Shaping a nanobody against a bacterial isomerase

A leucine on a helix of (4S)-4-hydroxy-5-phosphonooxypentane-2,3-dione isomerase offers a binder both a greasy side chain to lean against and a backbone to hydrogen-bond with. This enzyme is our target, and the binder is a 120-residue nanobody. All structures and binding effects here are model predictions, so experiments could tell a different story.

Target sequence: MRTGTMRTLHAEFTAKPGCAEEIAERLAEYGRSVRAEPGNVIFAPNRREDDPDRFFVFEAYADEEAFQTHLAAPYGGPFNEALGPLIREPASVLTLLTPVE

Starting nanobody: EVQLVESGGGLVQAGGSLRLSCAASGFTSDVPVYYWYRQAPGKEREWVAAITSSGITLYADSVKGRFTISRDNSKNTVYLQMNSLKPEDTAVYYCNVLSIDENGYQHYYWGQGTQVTVSS

This is the structural model for those sequences.
């Protein structure tokens, strides 16, 4: 279908004490914008059962160009700026993935 | 050390043009995205435009058709060509950069801003 390889990644971050519910609300709103992108294939935010302060977001984009367009979107910066004070890490942690299949 | 230096601001009459530049230094990898933002007195900072490493551009509705963002990767510089300027474009214009470091951390860096004043 496309000449490029699907772009997959995880985003991870850990809530500061008392911040997990605010993060979840902001992440849900952000996710609605991301899933509306023509190039987004999946945006799946999750919390660990054994540590609900730990968030994992699986993401997939049709190709690298779609991922670049996602990065350029106007809502990403505001979301990440608001996220910063709420998480233990210096910033959201992105891990790029290579699909096995 | 990361540095973003905007230039090209100034006073211009309505209908005029300005070209802003932002020179980026201190990055260890290619800059994924450059952004321009602006902030008028008493207002919140407003997103204006963005350009990706592959050259994809996005614009706020208020500037479409009048402003053009471009980048020169050999100089690590982003530009904003502003035509048909209006008094409502008066603001401090900020360069903003997304960087993803070797540990995967997403960082946003801001320049100090350059003043654009459009007189009627």
């Amino acid at each position: 279908m496309r000449t490029g390889t699907m772009r997959t990644l995880h985003a991870e971050f850990t809530a500061k004490p008392g911040c997990a519910e605010e993060i979840a609300e902001r992440l849900a709103e952000y996710g609605r914008s991301v899933r509306a992108e023509p190039g987004n294939v999946i945006f799946a935010p999750n919390r660990r059962e054994d540590d609900p302060d730990r968030f994992f977001v699986f993401e997939a984009y049709a190709d690298e160009e779609a991922f670049q367009t996602h990065l350029a979107a106007p809502y990403g910066g505001p979301f990440n700026e608001a996220l910063g004070p709420l998480i233990r890490e210096p910033a959201s942690v992105l891990t790029l993935l290579t699909p096995v299949e | 050390e990361v540095q973003l230096v905007e230039s090209g601001g100034g006073l211009v009459q309505a209908g005029g043009s300005l070209r802003l530049s932002c020179a980026a230094s201190g990055f260890t990898s290619d800059v994924p995205v450059y952004y321009w933002y602006r902030q008028a007195p008493g207002k919140e900072r407003e997103w204006v435009a963005a350009i990706t490493s592959s050259g994809i551009t996005l614009y706020a509705d208020s500037v479409k058709g009048r402003f053009t963002i471009s980048r020169d990767n050999s100089k690590n510089t982003v530009y904003l060509q502003m035509n048909s300027l209006k008094p409502e474009d008066t603001a401090v214009y900020y360069c903003n950069v997304l960087s993803i470091d070797e540990n995967g951390y997403q960082h946003y860096y801001w320049g100090q801003g350059t003043q654009v004043t459009v007189s009627s």

Residues are numbered sequentially along each chain, not by an antibody scheme. The leucine is target L71. Around it and its neighbor A72 gather the binder's V33 and Y35 from the CDR1 loop, A50 from CDR2 and L98 from CDR3. Farther along, CDR3 pairs its backbone with target S92 and L94. Each mutant is built on the current lead and compared with it, beginning with this design.

Problem: Would a mutant with V33A in CDR1 and I56V in CDR2 be preferred over the current lead?

Solution: No, neither is predicted to bind better. Binder V33 rests on target L71 and A72, whereas alanine only grazes L71. Position 56 shifts from target E65 to Q68. The binder's T52 and S54 also gain contacts with Q68, which may offset the loss.

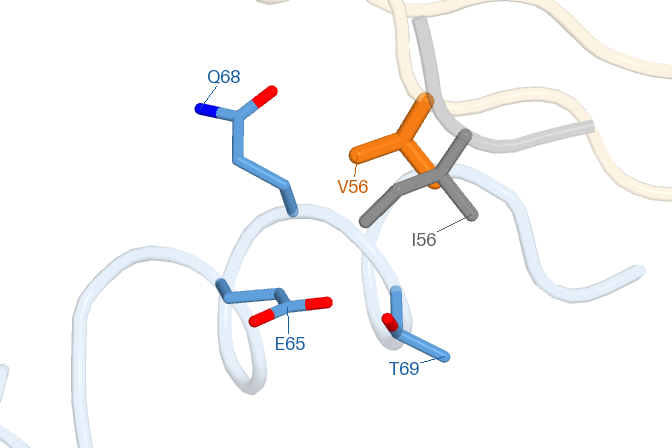
I56V beside target E65, Q68 and T69, with the old side chain gray, the new one orange and target residues blue. Here and below, any dashes link polar atoms that lie close in one sampled model; the discussion ignores those that don't recur across predictions.

Problem: True or false: L98I in CDR3 would boost affinity.

Solution: False, predicted affinity drops sharply. Leucine sits against target L71, but isoleucine hardly reaches it. Branching closer to the backbone may fit this spot poorly, and a new hydrogen bond from binder Y108 to target N80 does not make up the difference.

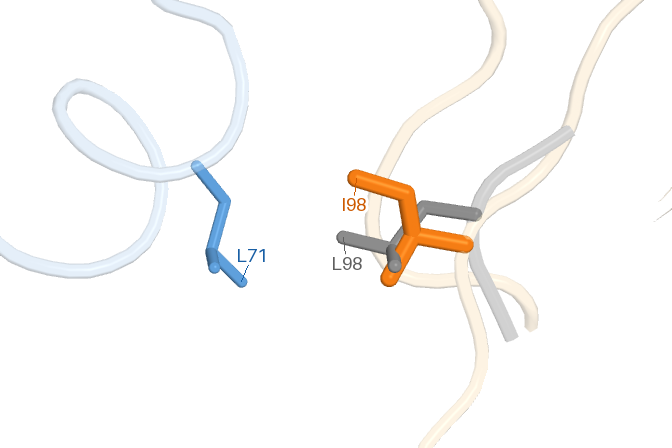
L98I beside target L71.

Problem: Is the combined effect of V33L, Y35W and Y108G on affinity positive, negative or null?

Solution: Strongly negative, by prediction. The mutant cannot be placed reliably, so only the old contacts offer clues. Binder V33 and Y35 cover target L71 and A72, with Y35 hydrogen-bonding to the L71 backbone, while Y108 in CDR3 lies against target G77 and N80. Crowding one patch and stripping the other could both hurt.

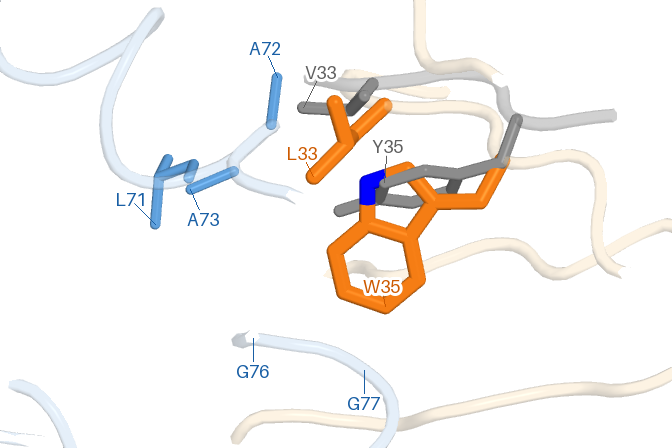
Y35W and V33L near target L71, A72, A73, G76 and G77.

Problem: Do V33R, I100R and Y105Q together improve binding?

Solution: No, modelled binding is far worse, again without a trustworthy pose. In the current lead, V33 meets the target helix, while CDR3's I100 meets target L94 and Y105 covers target P90, A91 and V93. Charged and polar replacements probably suit these nonpolar surfaces badly.

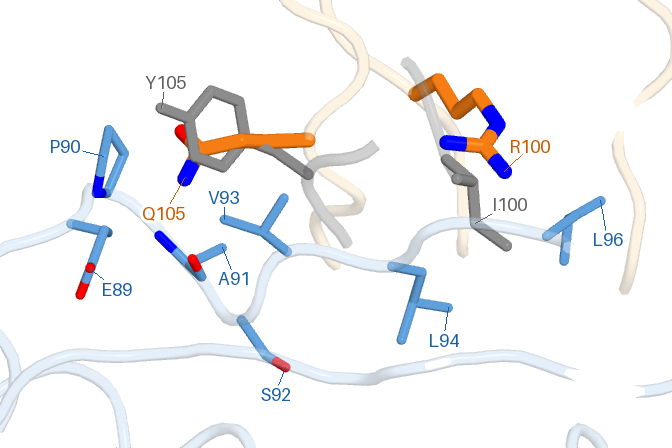
Y105Q and I100R, laid onto the earlier design's pose, near target E89 through L94 and L96.

Problem: Would the CDR2 mutant T57I be preferred for engaging the target?

Solution: Yes, it is predicted to bind better and becomes the current lead. Neither side chain keeps steady contact with the target, so the effect is presumably indirect. Nearby, binder S54 picks up target Q68 and binder I56 picks up T69, although binder V33 loses A72.

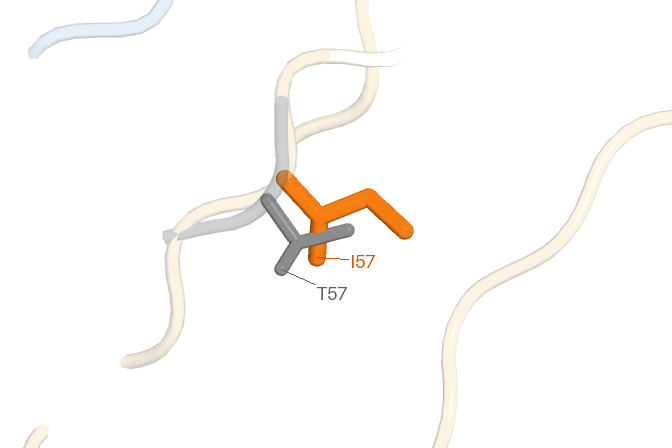
T57I, with no target residue close enough to draw.

Problem: True or false: I56V, L98W and Y105K would raise affinity.

Solution: False, computed affinity falls steeply. Binder V56 keeps target T69 but loses E65, and binder W98 still meets L71. Lysine at 105 only skims target S92 and V93, where tyrosine covers P90, A91 and V93. Losing that broad ring is a plausible cause, though the bulky tryptophan may contribute.

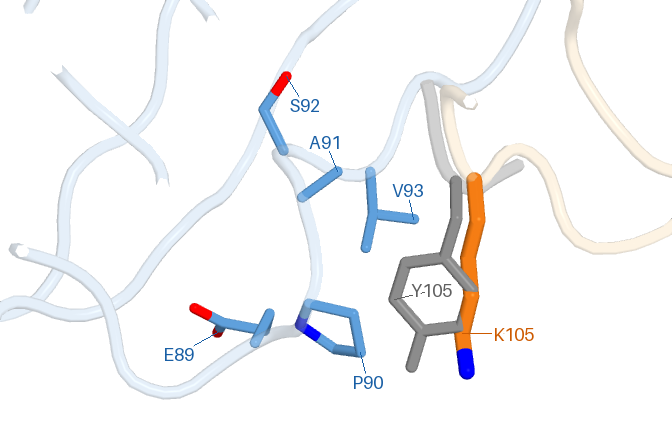
Y105K beside target E89 through V93.

Problem: Is the effect of V33L, S54T and Y105A positive, negative or null?

Solution: Negative, with a large predicted loss. Binder L33 reaches target L71 and A72, and T54 in CDR2 stays on target Q68. Alanine at 105, however, makes only glancing contact with target A91, S92 and V93. The missing ring is again a suspect, without being isolated.

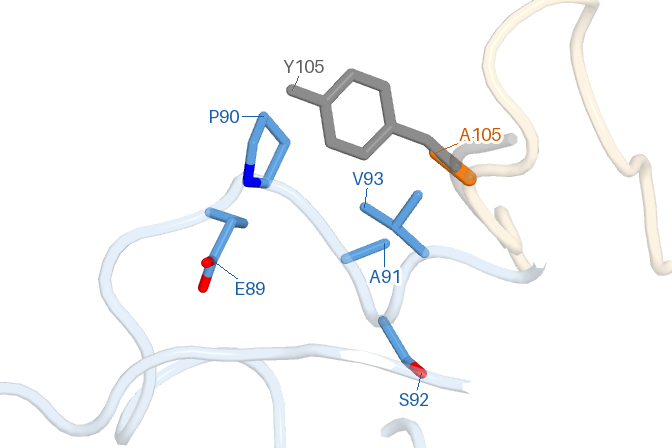
Y105A beside target E89 through V93.

Problem: Do S54Y in CDR2 and N103R in CDR3 improve binding?

Solution: No, the prediction is roughly neutral, and the current lead stays. Tyrosine extends position 54 from target Q68 to E64 and E65 as well, while position 103 brushes target V93 either way. Covering more surface is not automatically an advantage.

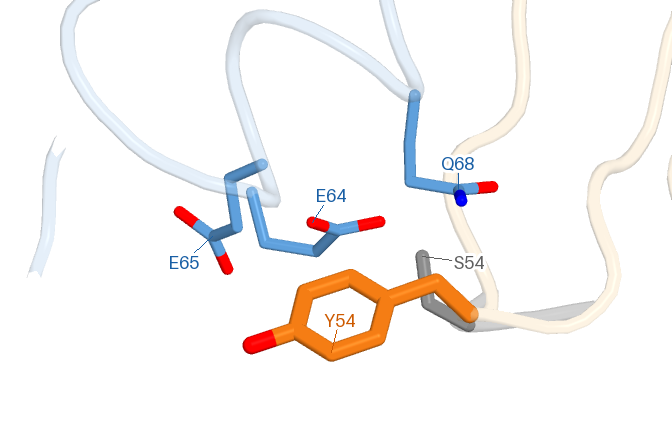
S54Y near target E64, E65 and Q68.

Problem: Would a mutant with V33I and S53D be preferred over the current lead?

Solution: No, the current lead is expected to bind better. Position 33 stays on target L71, and position 53 in CDR2 remains at the fringe of target Q68, but binder S54 loses its Q68 contact. Aspartate may be unwelcome near this acidic stretch of helix, though the isoleucine could also be responsible.

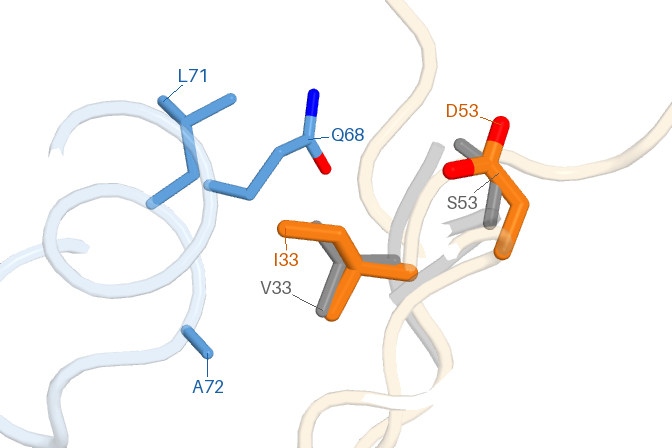
V33I and S53D near target Q68, L71 and A72.

Problem: True or false: P32D in CDR1 and Q106M in CDR3 would boost affinity.

Solution: True, predicted affinity rises, and both join T57I in the current lead. Position 32 gives up a faint contact with target Q68. Methionine at 106 keeps the backbone hydrogen bond to target S92 and the contact with L94, whose greasy side chain may suit it better than glutamine. Elsewhere, binder Y37 gains a hydrogen bond to the target's P74 backbone and binder L58 reaches T69, while binder L98 leaves L71. Neither mutation can take sole credit.

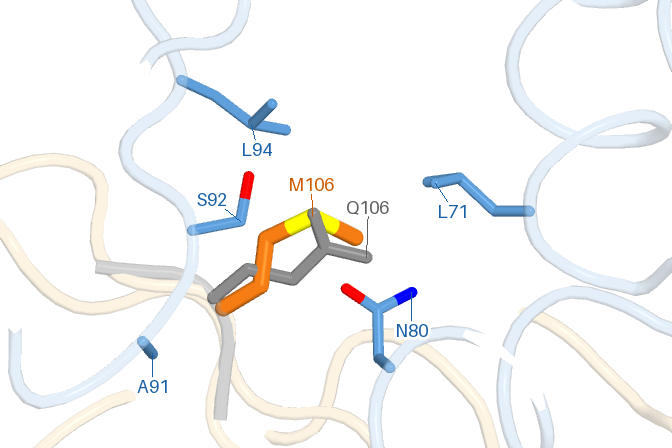
Q106M among target L71, N80, A91, S92 and L94.

Problem: Is the effect of Y35H, I56V and Y108E positive, negative or null?

Solution: Negative, as computed. Histidine preserves the hydrogen bond to the target's L71 backbone, and valine keeps target Q68 but drops E65. Glutamate at 108 retains target G77 and N80, loses G76 and hydrogen-bonds to the E81 backbone. That brings two acidic residues together, which may cost more than the bond returns.

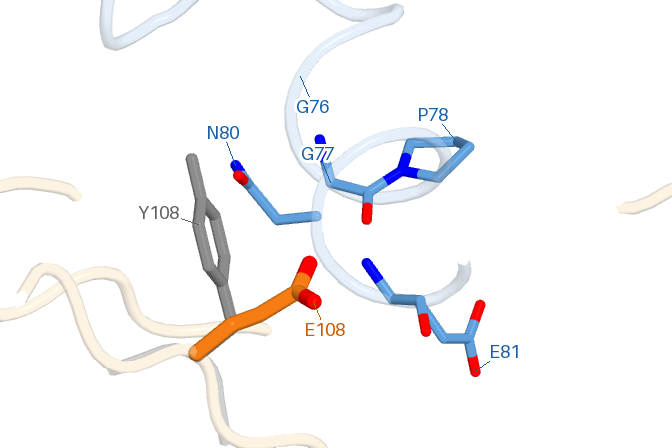
Y108E beside target G76, G77, P78, N80 and E81.

Problem: Do L58P in CDR2 and G104Y in CDR3 improve binding?

Solution: No, predicted binding is about level, so neither is kept. Proline holds target A72 but loses T69. Tyrosine preserves glycine's backbone hydrogen bond to target L94 and also leans on that residue. A gain and a loss may cancel, or both may matter little.

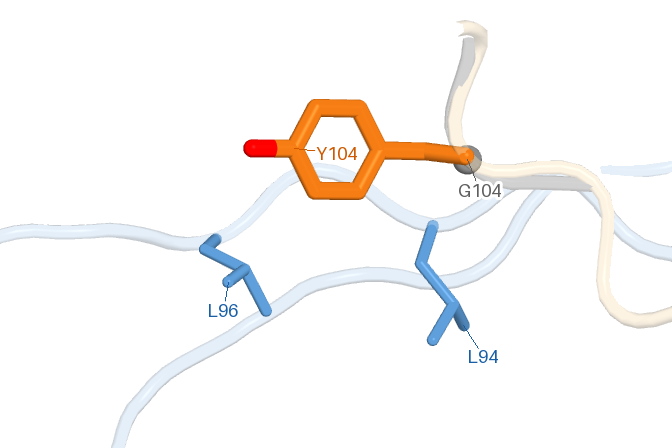
G104Y near target L94 and L96.

Problem: Would a mutant with Y105W and Y108S be the better partner for the target?

Solution: No, the current lead is predicted to bind far better. Tryptophan keeps target P90 and V93 but misses A91. Serine has no lasting contact, whereas binder Y108 spans target G76, G77 and N80. Glycines leave a flat surface that likely rewards a ring, although either mutation could do damage.

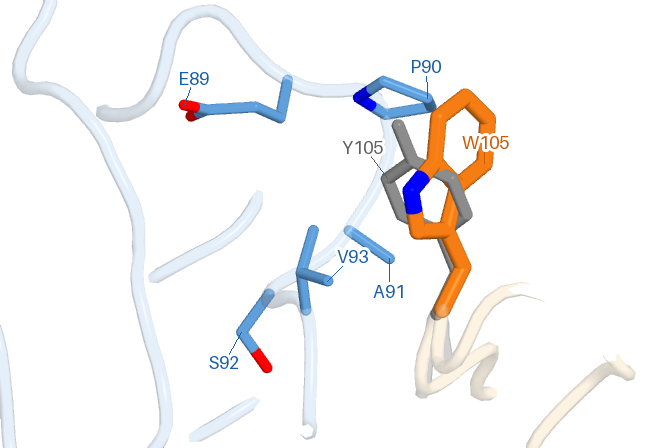
Y105W beside target E89 through V93.

Problem: True or false: T52L and S53G in CDR2 would raise affinity.

Solution: False, modelled affinity goes down a long way. Leucine keeps target Q68 and adds A72, but glycine loses its light touch on Q68. Binder S54 and L58 also come away from target Q68 and T69, respectively. Removing hydroxyls while adding bulk and flexibility may unsettle the loop against this polar patch.

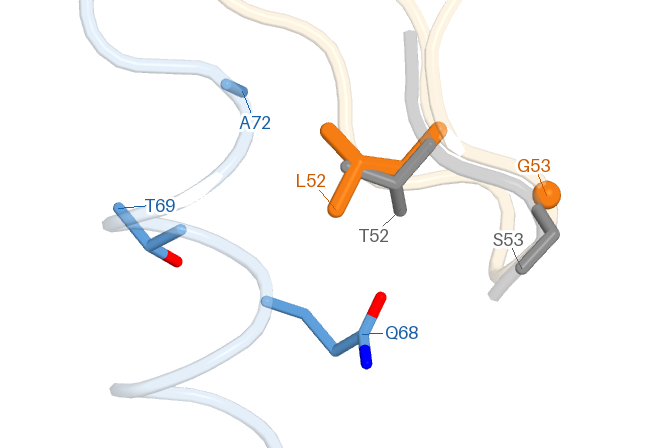
T52L and S53G near target Q68, T69 and A72.

Problem: Is the effect of I56V, E102S and H107L positive, negative or null?

Solution: Positive, by prediction, and all three enter the current lead. Position 56 trades target E65 for T69 while keeping Q68. In CDR3, position 102 still has no steady partner and 107 still just brushes target A91. Binder Y37 loses its hydrogen bond to target P74. These contacts do not explain the gain, and I56V also appears in level and worse mutants.

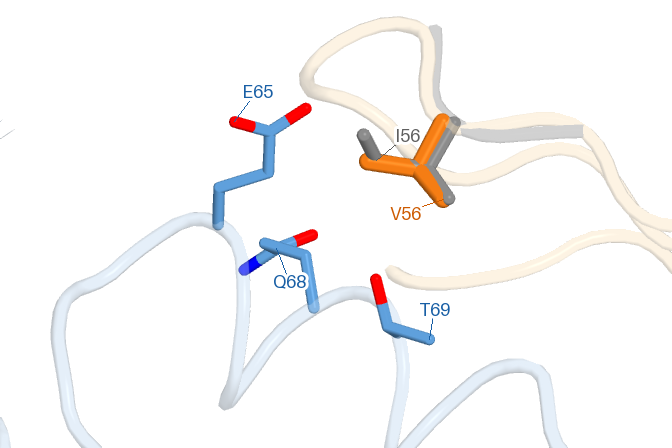
I56V beside target E65, Q68 and T69.

Problem: Do I100T and N103F in CDR3 improve binding?

Solution: No, they are expected to weaken it. Threonine loses isoleucine's faint contact with target L94, and phenylalanine, like asparagine, only grazes target V93. Binder Y105 gains target E89. Such small shifts leave the cause unclear.

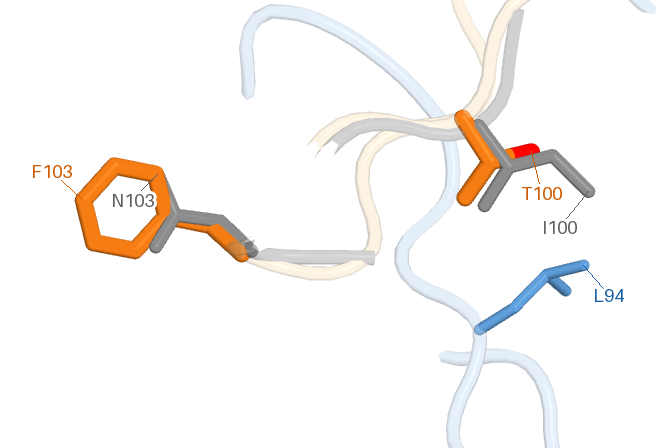
N103F and I100T near target L94.

The best design overall carries P32D, I56V, T57I, E102S, Q106M and H107L, and it is predicted to bind far better than the starting nanobody.

Final nanobody: EVQLVESGGGLVQAGGSLRLSCAASGFTSDVDVYYWYRQAPGKEREWVAAITSSGVILYADSVKGRFTISRDNSKNTVYLQMNSLKPEDTAVYYCNVLSIDSNGYMLYYWGQGTQVTVSS

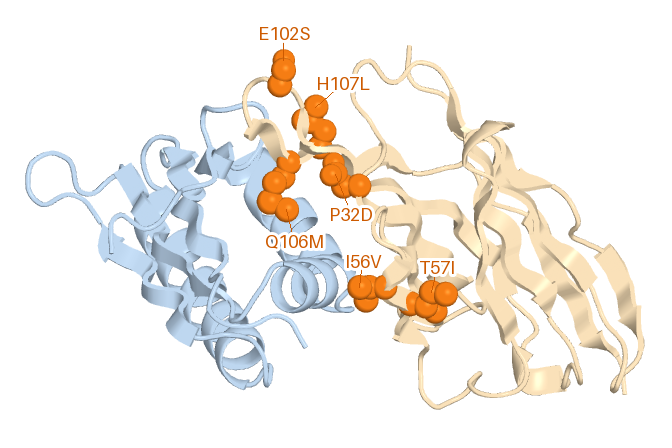
The final complex, with the target pale blue, the binder pale orange and side chains that differ from the start as orange spheres.

So what does this target want? Along its helical face, the predictions favor a compact valine at binder position 33 against target L71, and a tyrosine at 35 bonding to the L71 backbone. The binder's small hydroxyl residues T52 and S54 hydrogen-bond to target Q68, while its nonpolar A50, V56 and L58 cover target Q68, T69 and A72. From the nanobody framework, W47 rests on target P74 and R45 forms a salt bridge with target E81.

Along the strand, the predictions favor backbone pairing from binder positions 104 and 106 to target L94 and S92, with methionine a plausible fit at 106. They also favor tyrosine at 105, over target P90, A91 and V93, and at 108, over target G77 and N80. Every mutant replacing either tyrosine fares worse, though always alongside other mutations.

The predictions argue against shrinking or charging those tyrosines, and against combining T52L with S53G. They also favor keeping leucine at binder position 98 and isoleucine at 57, although neither makes a firm contact in the final complex. Residues just behind the interface appear to matter too.